The binder covers a mostly helical surface of a DUF6176 family protein, together with an adjoining loop and a small part of a strand. This patch of the target mixes charged side chains with aromatic and small nonpolar ones.

Target sequence: MADVVSTRERVEPGCEDRLREWMAEVKRRESEAMETLAHEGMVAEAAFLDEQPEATYLMYYMEAEDLDEVYEAFRSSPYEIDREHAAVVDEVLADDQPDEQPELLCHAVNGGAVDERDGGFSPGGVESDGAGSDGVESSGAESRESEDGADDE

The starting design is a 74-residue minibinder: SPDDDEEFTIFLPLMNESFILNRKDYEFYLGIVEFARAKVARRAGPGGPISEEAVNRVVMNAFKRDFPPILRRR

Predicted starting complex, target first:
Amino acid sequence: MADVVSTRERVEPGCEDRLREWMAEVKRRESEAMETLAHEGMVAEAAFLDEQPEATYLMYYMEAEDLDEVYEAFRSSPYEIDREHAAVVDEVLADDQPDEQPELLCHAVNGGAVDERDGGFSPGGVESDGAGSDGVESSGAESRESEDGADDE
Amino acid sequence: SPDDDEEFTIFLPLMNESFILNRKDYEFYLGIVEFARAKVARRAGPGGPISEEAVNRVVMNAFKRDFPPILRRR
Repeated sequence: MADVVSTRERVEPGCEDRLREWMAEVKRRESEAMETLAHEGMVAEAAFLDEQPEATYLMYYMEAEDLDEVYEAFRSSPYEIDREHAAVVDEVLADDQPDEQPELLCHAVNGGAVDERDGGFSPGGVESDGAGSDGVESSGAESRESEDGADDE
Repeated sequence: SPDDDEEFTIFLPLMNESFILNRKDYEFYLGIVEFARAKVARRAGPGGPISEEAVNRVVMNAFKRDFPPILRRR
């Protein structure tokens, strides 16, 4: 059975464009980003920038067969893009965060559709010009991308 | 290390909780601490004092981000 999590963390005021630029860079480096998802065992991932009157939030949705494995793979990742991602997120997320994160109320999977998906990023969900959200292609593989580059020994 | 069964205990004050980490996760945690101190130092400015409370908060947030409750309940 798949593990599902969503996160919502406040972005440091003034860092929104830095985050957008980083996510655009992740999309330009799609080949490496897709390799990290395969390495982690991530099934589906989306990242959102949620702009509200009081603050802007970085939100993630992540689905994997084993999220423990996803996070472990991320923390031990040999990919430079993962270390860069962790550094950007650590810098752009605010120091004050609520203790609470989104509660999963329901998760439904259409088994027929899942069995037909390619393993990896969809070209239609990524950097075609004027393409949709940055979240689908971005390796926002982690609501936990803060620590990619901490250990490279 | 020829033996990867080393265990490291860390304590996060703002969570009032201890965790046992293997070496790879401990090295990752040390990276979190180093980052947190650098971030707080930049915010304090040149020569400014580093608030341990601020460091602890950045560490807690980064730790919760990269070691979610699912992993800690195993």

All structures and binding outcomes here come from computation, and none is measured. Each step makes its replacements in the binder and is compared with the best design so far.

## Step 1: position 67

Replacing phenylalanine 67, in the second helix, with leucine gives a large predicted loss. The ring lies against target Arg75, whereas the leucine variant cannot be placed reliably on the target. A flat aromatic face may suit arginine better than a branched aliphatic group does.

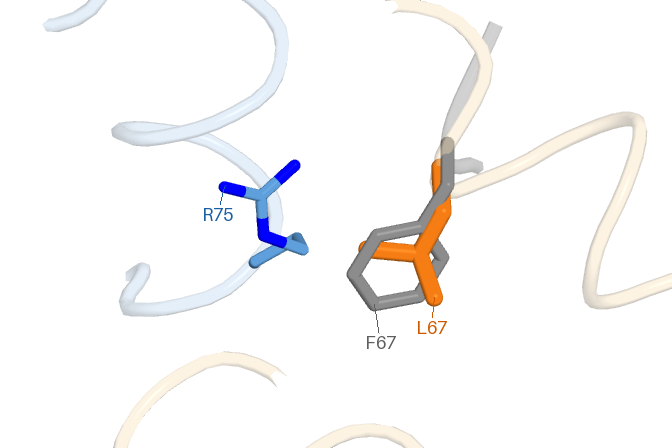
Phenylalanine 67 to leucine beside target Arg75, with the old side chain gray, the new one orange and the target blue. These views use one predicted model apiece and draw its polar contacts as dashes; the text goes by what most predictions agree on, which may be fewer bonds.

## Step 2: position 71

With leucine 71 to alanine, predicted binding is essentially unchanged, and the starting design stays. Neither side chain makes a lasting target contact from this spot in the second helix. The binder shifts and its Ile70 meets target Leu67 and Tyr71, to no evident benefit.

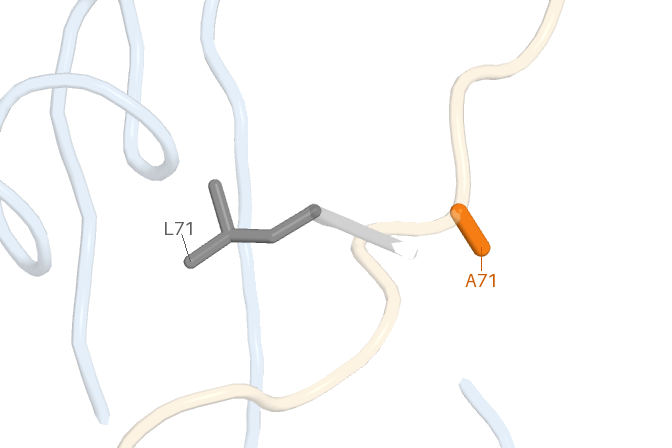
Leucine 71 to alanine, with the old binder overlaid on the new pose and no target residue near enough to draw.

## Step 3: positions 42 and 70

Arginine 42 to glutamate, together with isoleucine 70 to leucine, ranks worse. Binder Arg42, in the first helix, forms a salt bridge with target Glu91 that a like-charged glutamate cannot keep, and the pose moves. Position 70 has no stable contact either way. The lost bridge is a plausible cause, though this step does not separate the replacements.

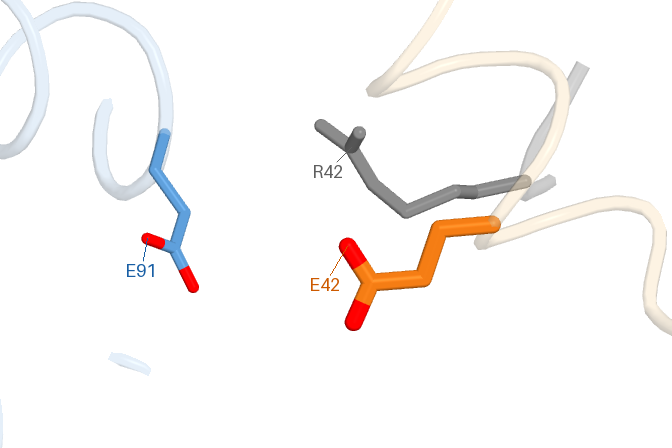
Arginine 42 to glutamate near target Glu91.

## Step 4: position 66

Aspartate 66 to threonine, in the second helix, is computed to be favorable and is carried forward. The backbone hydrogen bond to target Arg75 survives a shift in pose, and threonine adds packing against target Phe74 and Arg75. A neutral, partly nonpolar side chain probably fits this surface better than a carboxylate.

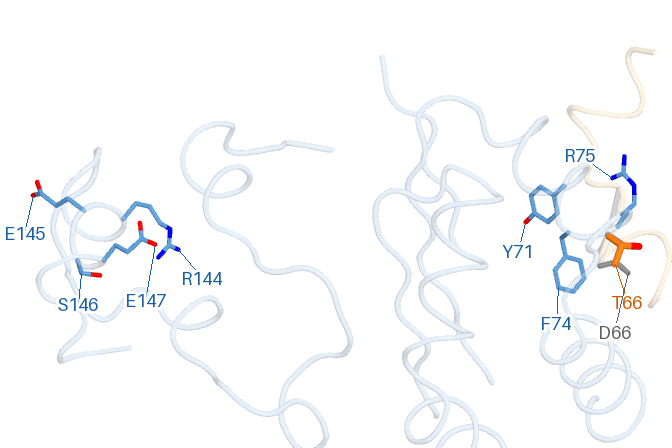
Aspartate 66 to threonine, with target residues including Tyr71, Phe74 and Arg75.

## Step 5: position 39

Predicted binding is sharply reduced by lysine 39 to arginine, in the first helix. Lysine hydrogen-bonds to the backbone of target Asp90, rests against Glu91 and forms a salt bridge with Asp95. Arginine keeps the polar links, but the binder moves, and neither this residue nor binder Phe35 still lies against target Glu91. The broader guanidinium group may fit poorly despite carrying the same charge.

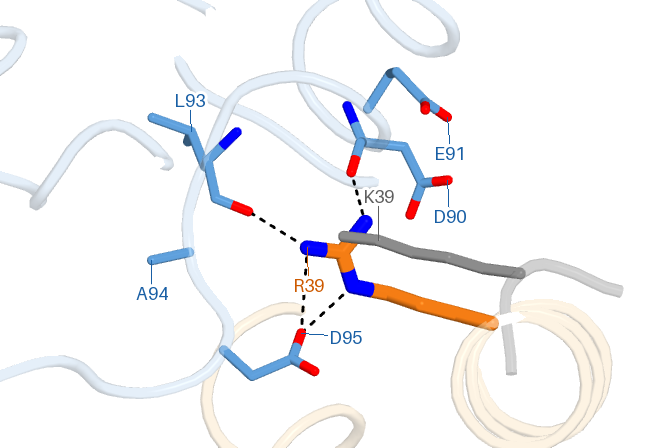
Lysine 39 to arginine among target Asp90, Glu91, Leu93, Ala94 and Asp95.

## Step 6: position 39

Lysine 39 to glutamine ranks far worse. Glutamine still reaches the backbone of target Asp90, but offers target Asp95 only a hydrogen bond in place of the salt bridge. As the pose shifts, binder Phe35 and Arg42 also lose target Glu91. Taken with step 5, this suggests that both the charge and the shape of lysine matter.

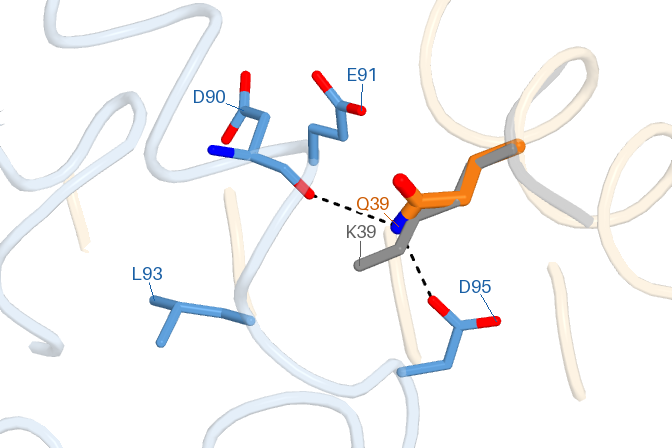
Lysine 39 to glutamine by target Asp90, Glu91, Leu93 and Asp95, with the old binder overlaid on the new pose.

## Step 7: positions 42 and 68

Pairing arginine 42 to glutamine with proline 68 to leucine is computed to be unfavorable. The salt bridge to target Glu91 disappears. In the second helix, leucine keeps proline's contact with target Tyr71 and also reaches target Val5. Binder Lys24 gains a salt bridge to target Glu72, and binder Pro69 meets target Asp68 and Tyr71. These additions apparently do not cover the cost, which could come from either replacement.

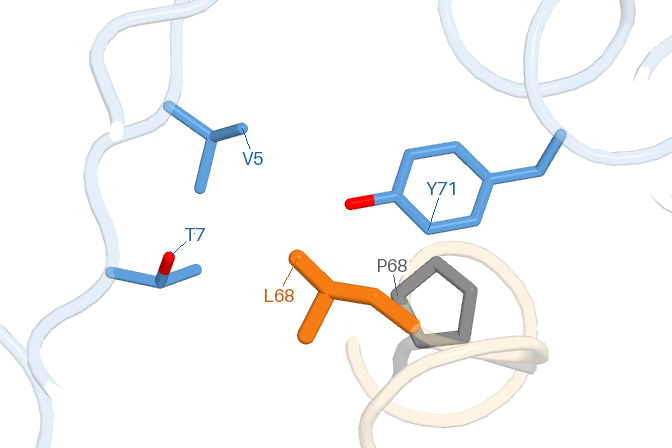
Proline 68 to leucine near target Val5, Thr7 and Tyr71.

## Step 8: position 25

A large predicted loss follows aspartate 25 to valine, in the first helix. Aspartate forms a salt bridge with target Arg75, and valine has no charge to offer. That pairing may help anchor the binder, but the variant's placement is too uncertain to interpret.

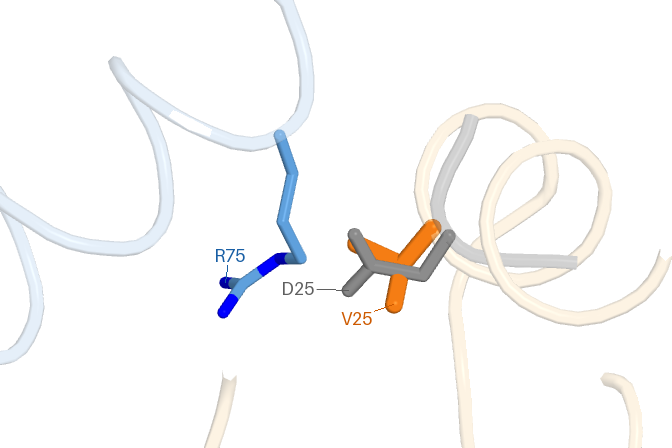
Aspartate 25 to valine beside target Arg75.

## Step 9: position 42

Arginine 42 to asparagine reduces predicted binding. The short, neutral side chain loses the salt bridge to target Glu91 and finds no other steady partner. Because this replacement stands alone, it supports the idea that the missing bridge also contributes in steps 3 and 7.

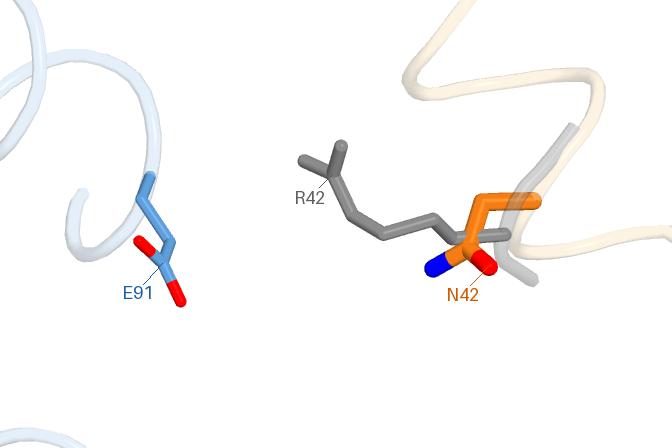
Arginine 42 to asparagine near target Glu91.

## Step 10: positions 17 and 66

Glutamate 17 to aspartate with threonine 66 to tyrosine gives a predicted gain, and both are kept. Position 17, on the binder's second strand, has no lasting target contact before or after. Tyrosine preserves the packing against target Phe74 and Arg75 and the backbone hydrogen bond to Arg75. It also extends to target Asp90, touching it and forming a hydrogen bond, while binder Arg65 leaves target Val89. The longer reach is the likelier explanation, although neither replacement is tested alone.

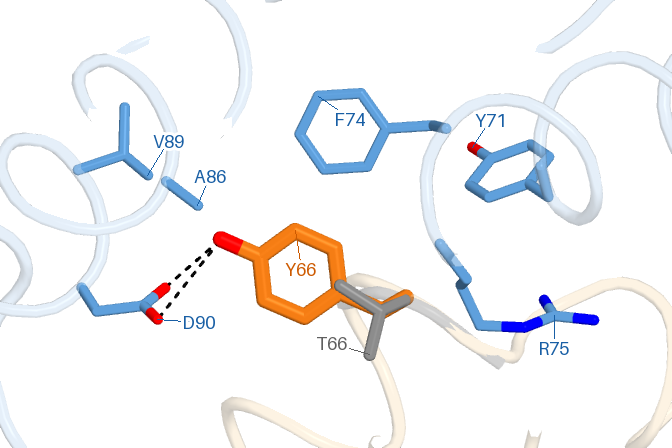
Threonine 66 to tyrosine among target Tyr71, Phe74, Arg75, Ala86, Val89 and Asp90.

## Step 11: position 35

The design ranks worse with phenylalanine 35 to leucine. From the first helix, the ring covers target Asp90 and Glu91, while leucine only grazes Asp90. Binder Lys39 also loses a hydrogen bond to the backbone of target Glu91. In these surroundings, the smaller side chain seems to leave the interface underfilled.

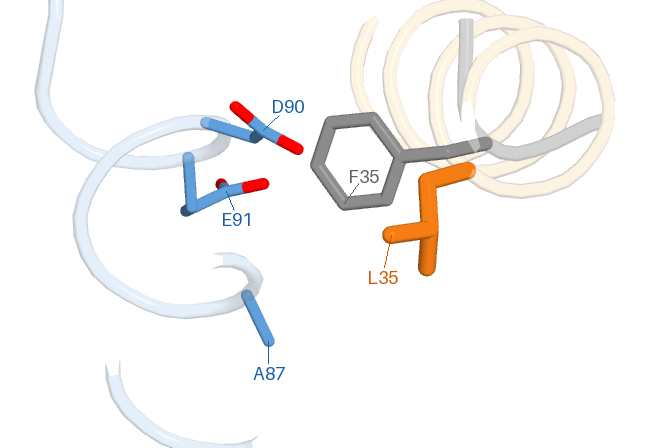
Phenylalanine 35 to leucine near target Ala87, Asp90 and Glu91.

## Step 12: position 68

Predicted binding is improved by proline 68 to alanine, which joins the best design so far. Both residues sit against target Tyr71, so the contacts do not explain the difference. Relief of proline's backbone constraint in the second helix is one possibility.

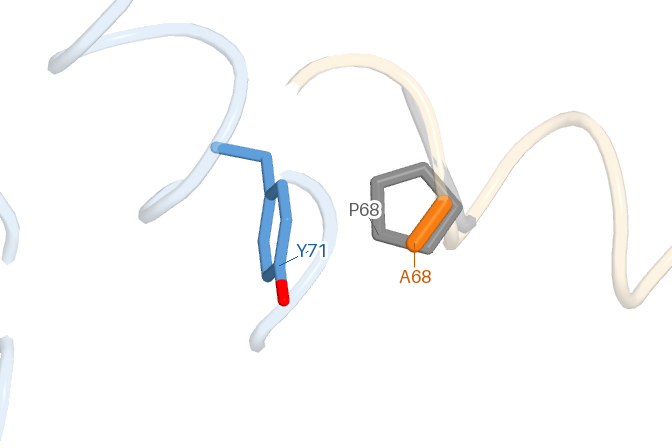
Proline 68 to alanine beside target Tyr71.

## Step 13: position 67

Phenylalanine 67 to glutamate is computed to be strongly unfavorable. Glutamate still lies against target Arg75, but no salt bridge appears despite the opposite charges. Together with the leucine result, this points to a preference for an aromatic ring, perhaps through a cation–π interaction.

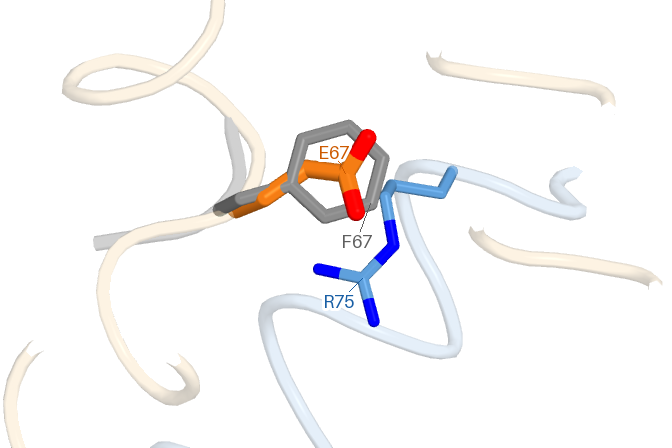
Phenylalanine 67 to glutamate beside target Arg75.

## Step 14: positions 31 and 35

Glycine 31 to phenylalanine, combined with phenylalanine 35 to leucine, ranks better, and both are carried forward. Where glycine has no steady contact, the new ring meets target Arg83 and Ala86. One helical turn away, leucine now lies against target Ala86, Ala87 and Asp90, giving up Glu91. Binder Phe28 gains target Phe74 and Arg83, while binder Arg65 loses its salt bridge to target Asp90.

Since leucine alone is a predicted loss in step 11, its value appears to depend on its neighbors. The new ring may supply packing that lets leucine settle, but it is not tested separately.

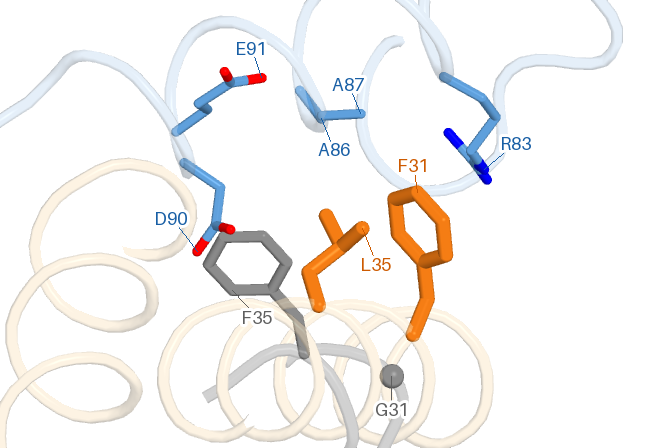
Glycine 31 to phenylalanine and phenylalanine 35 to leucine, with target Arg83, Ala86, Ala87, Asp90 and Glu91.

## Step 15: position 36

Alanine 36 to lysine, in the first helix, brings a large predicted loss. Alanine only brushes target Asp90, whereas lysine presses against it and forms a salt bridge. The pose shifts, however, separating binder Leu35 from target Ala86, binder Lys39 from its packing on target Asp90, and binder Arg57 from target Asp95. The long side chain probably disturbs more than its charge repays.

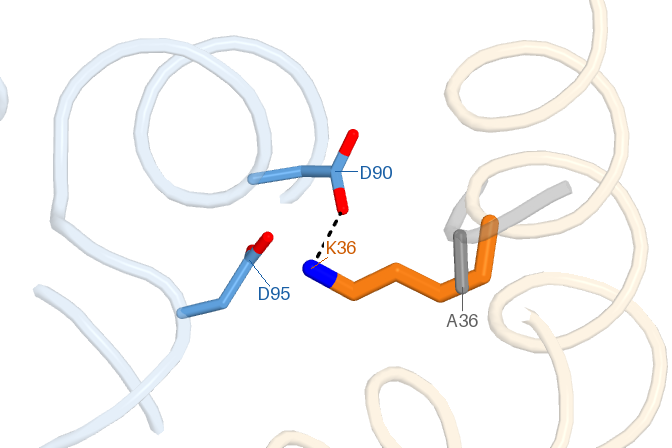
Alanine 36 to lysine near target Asp90 and Asp95.

## Step 16: positions 31 and 73

With phenylalanine 31 to glutamate and arginine 73 to tyrosine, predicted binding is reduced. Glutamate forms a salt bridge with target Arg83 but gives up target Ala86, and binder Phe28 loses target Arg83. Near the binder's end, tyrosine only skims target Asp68, where arginine makes a salt bridge. The lost packing, the lost bridge or both may be responsible.

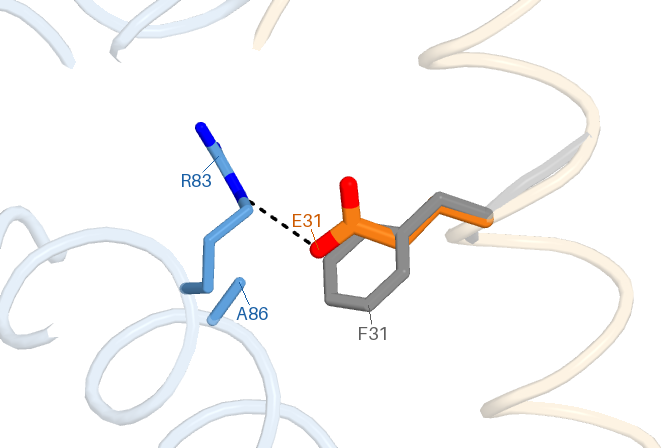
Phenylalanine 31 to glutamate near target Arg83 and Ala86.

## The resulting design

The overall best is the design from step 14, which ranks far better than the start in predicted binding. It carries glutamate 17 to aspartate, glycine 31 to phenylalanine, phenylalanine 35 to leucine, aspartate 66 to tyrosine and proline 68 to alanine.

Final sequence: SPDDDEEFTIFLPLMNDSFILNRKDYEFYLFIVELARAKVARRAGPGGPISEEAVNRVVMNAFKRYFAPILRRR

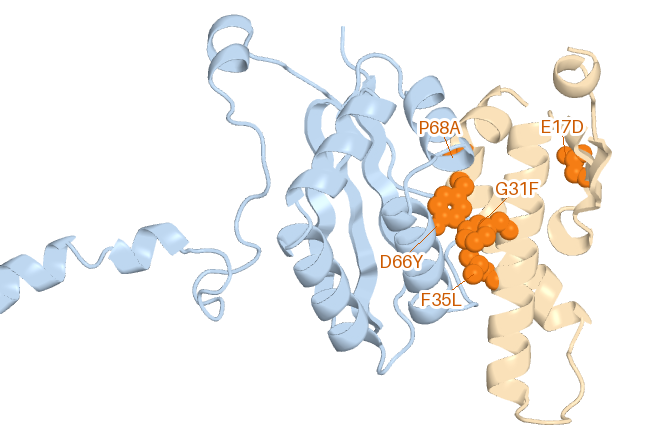
The whole final complex, with the target pale blue, the binder pale orange and side chains that differ from the start as orange spheres.

## What this target wants

Around target Phe74 and Arg75, the predictions favor aromatic packing from binder Phe28, Tyr66 and Phe67, with binder Asp25 supplying the opposite charge to the arginine. Alanine is preferred over proline at binder position 68, against target Tyr71. Over target Arg83, Ala86 and Ala87, they favor the nonpolar combination of binder Phe31 and Leu35.

Along the acidic stretch from target Asp90 to Asp95, the predictions favor lysine specifically at binder position 39, with binder Arg43, Arg57 and Asn61 also meeting Asp95. Arginine at binder position 42 ranks above every variant tried there, although its bridge to target Glu91 is absent from the final model. Further salt bridges join binder Arg65 to target Glu9, and binder Arg72 and Arg73 to target Asp68.

In the binder, the predictions argue against removing the ring at 67 or the acid at 25, exchanging Lys39 even for arginine, placing lysine at 36, or using leucine at 35 without the ring at 31. A new salt bridge is no assurance of a predicted gain when existing packing is lost along with it.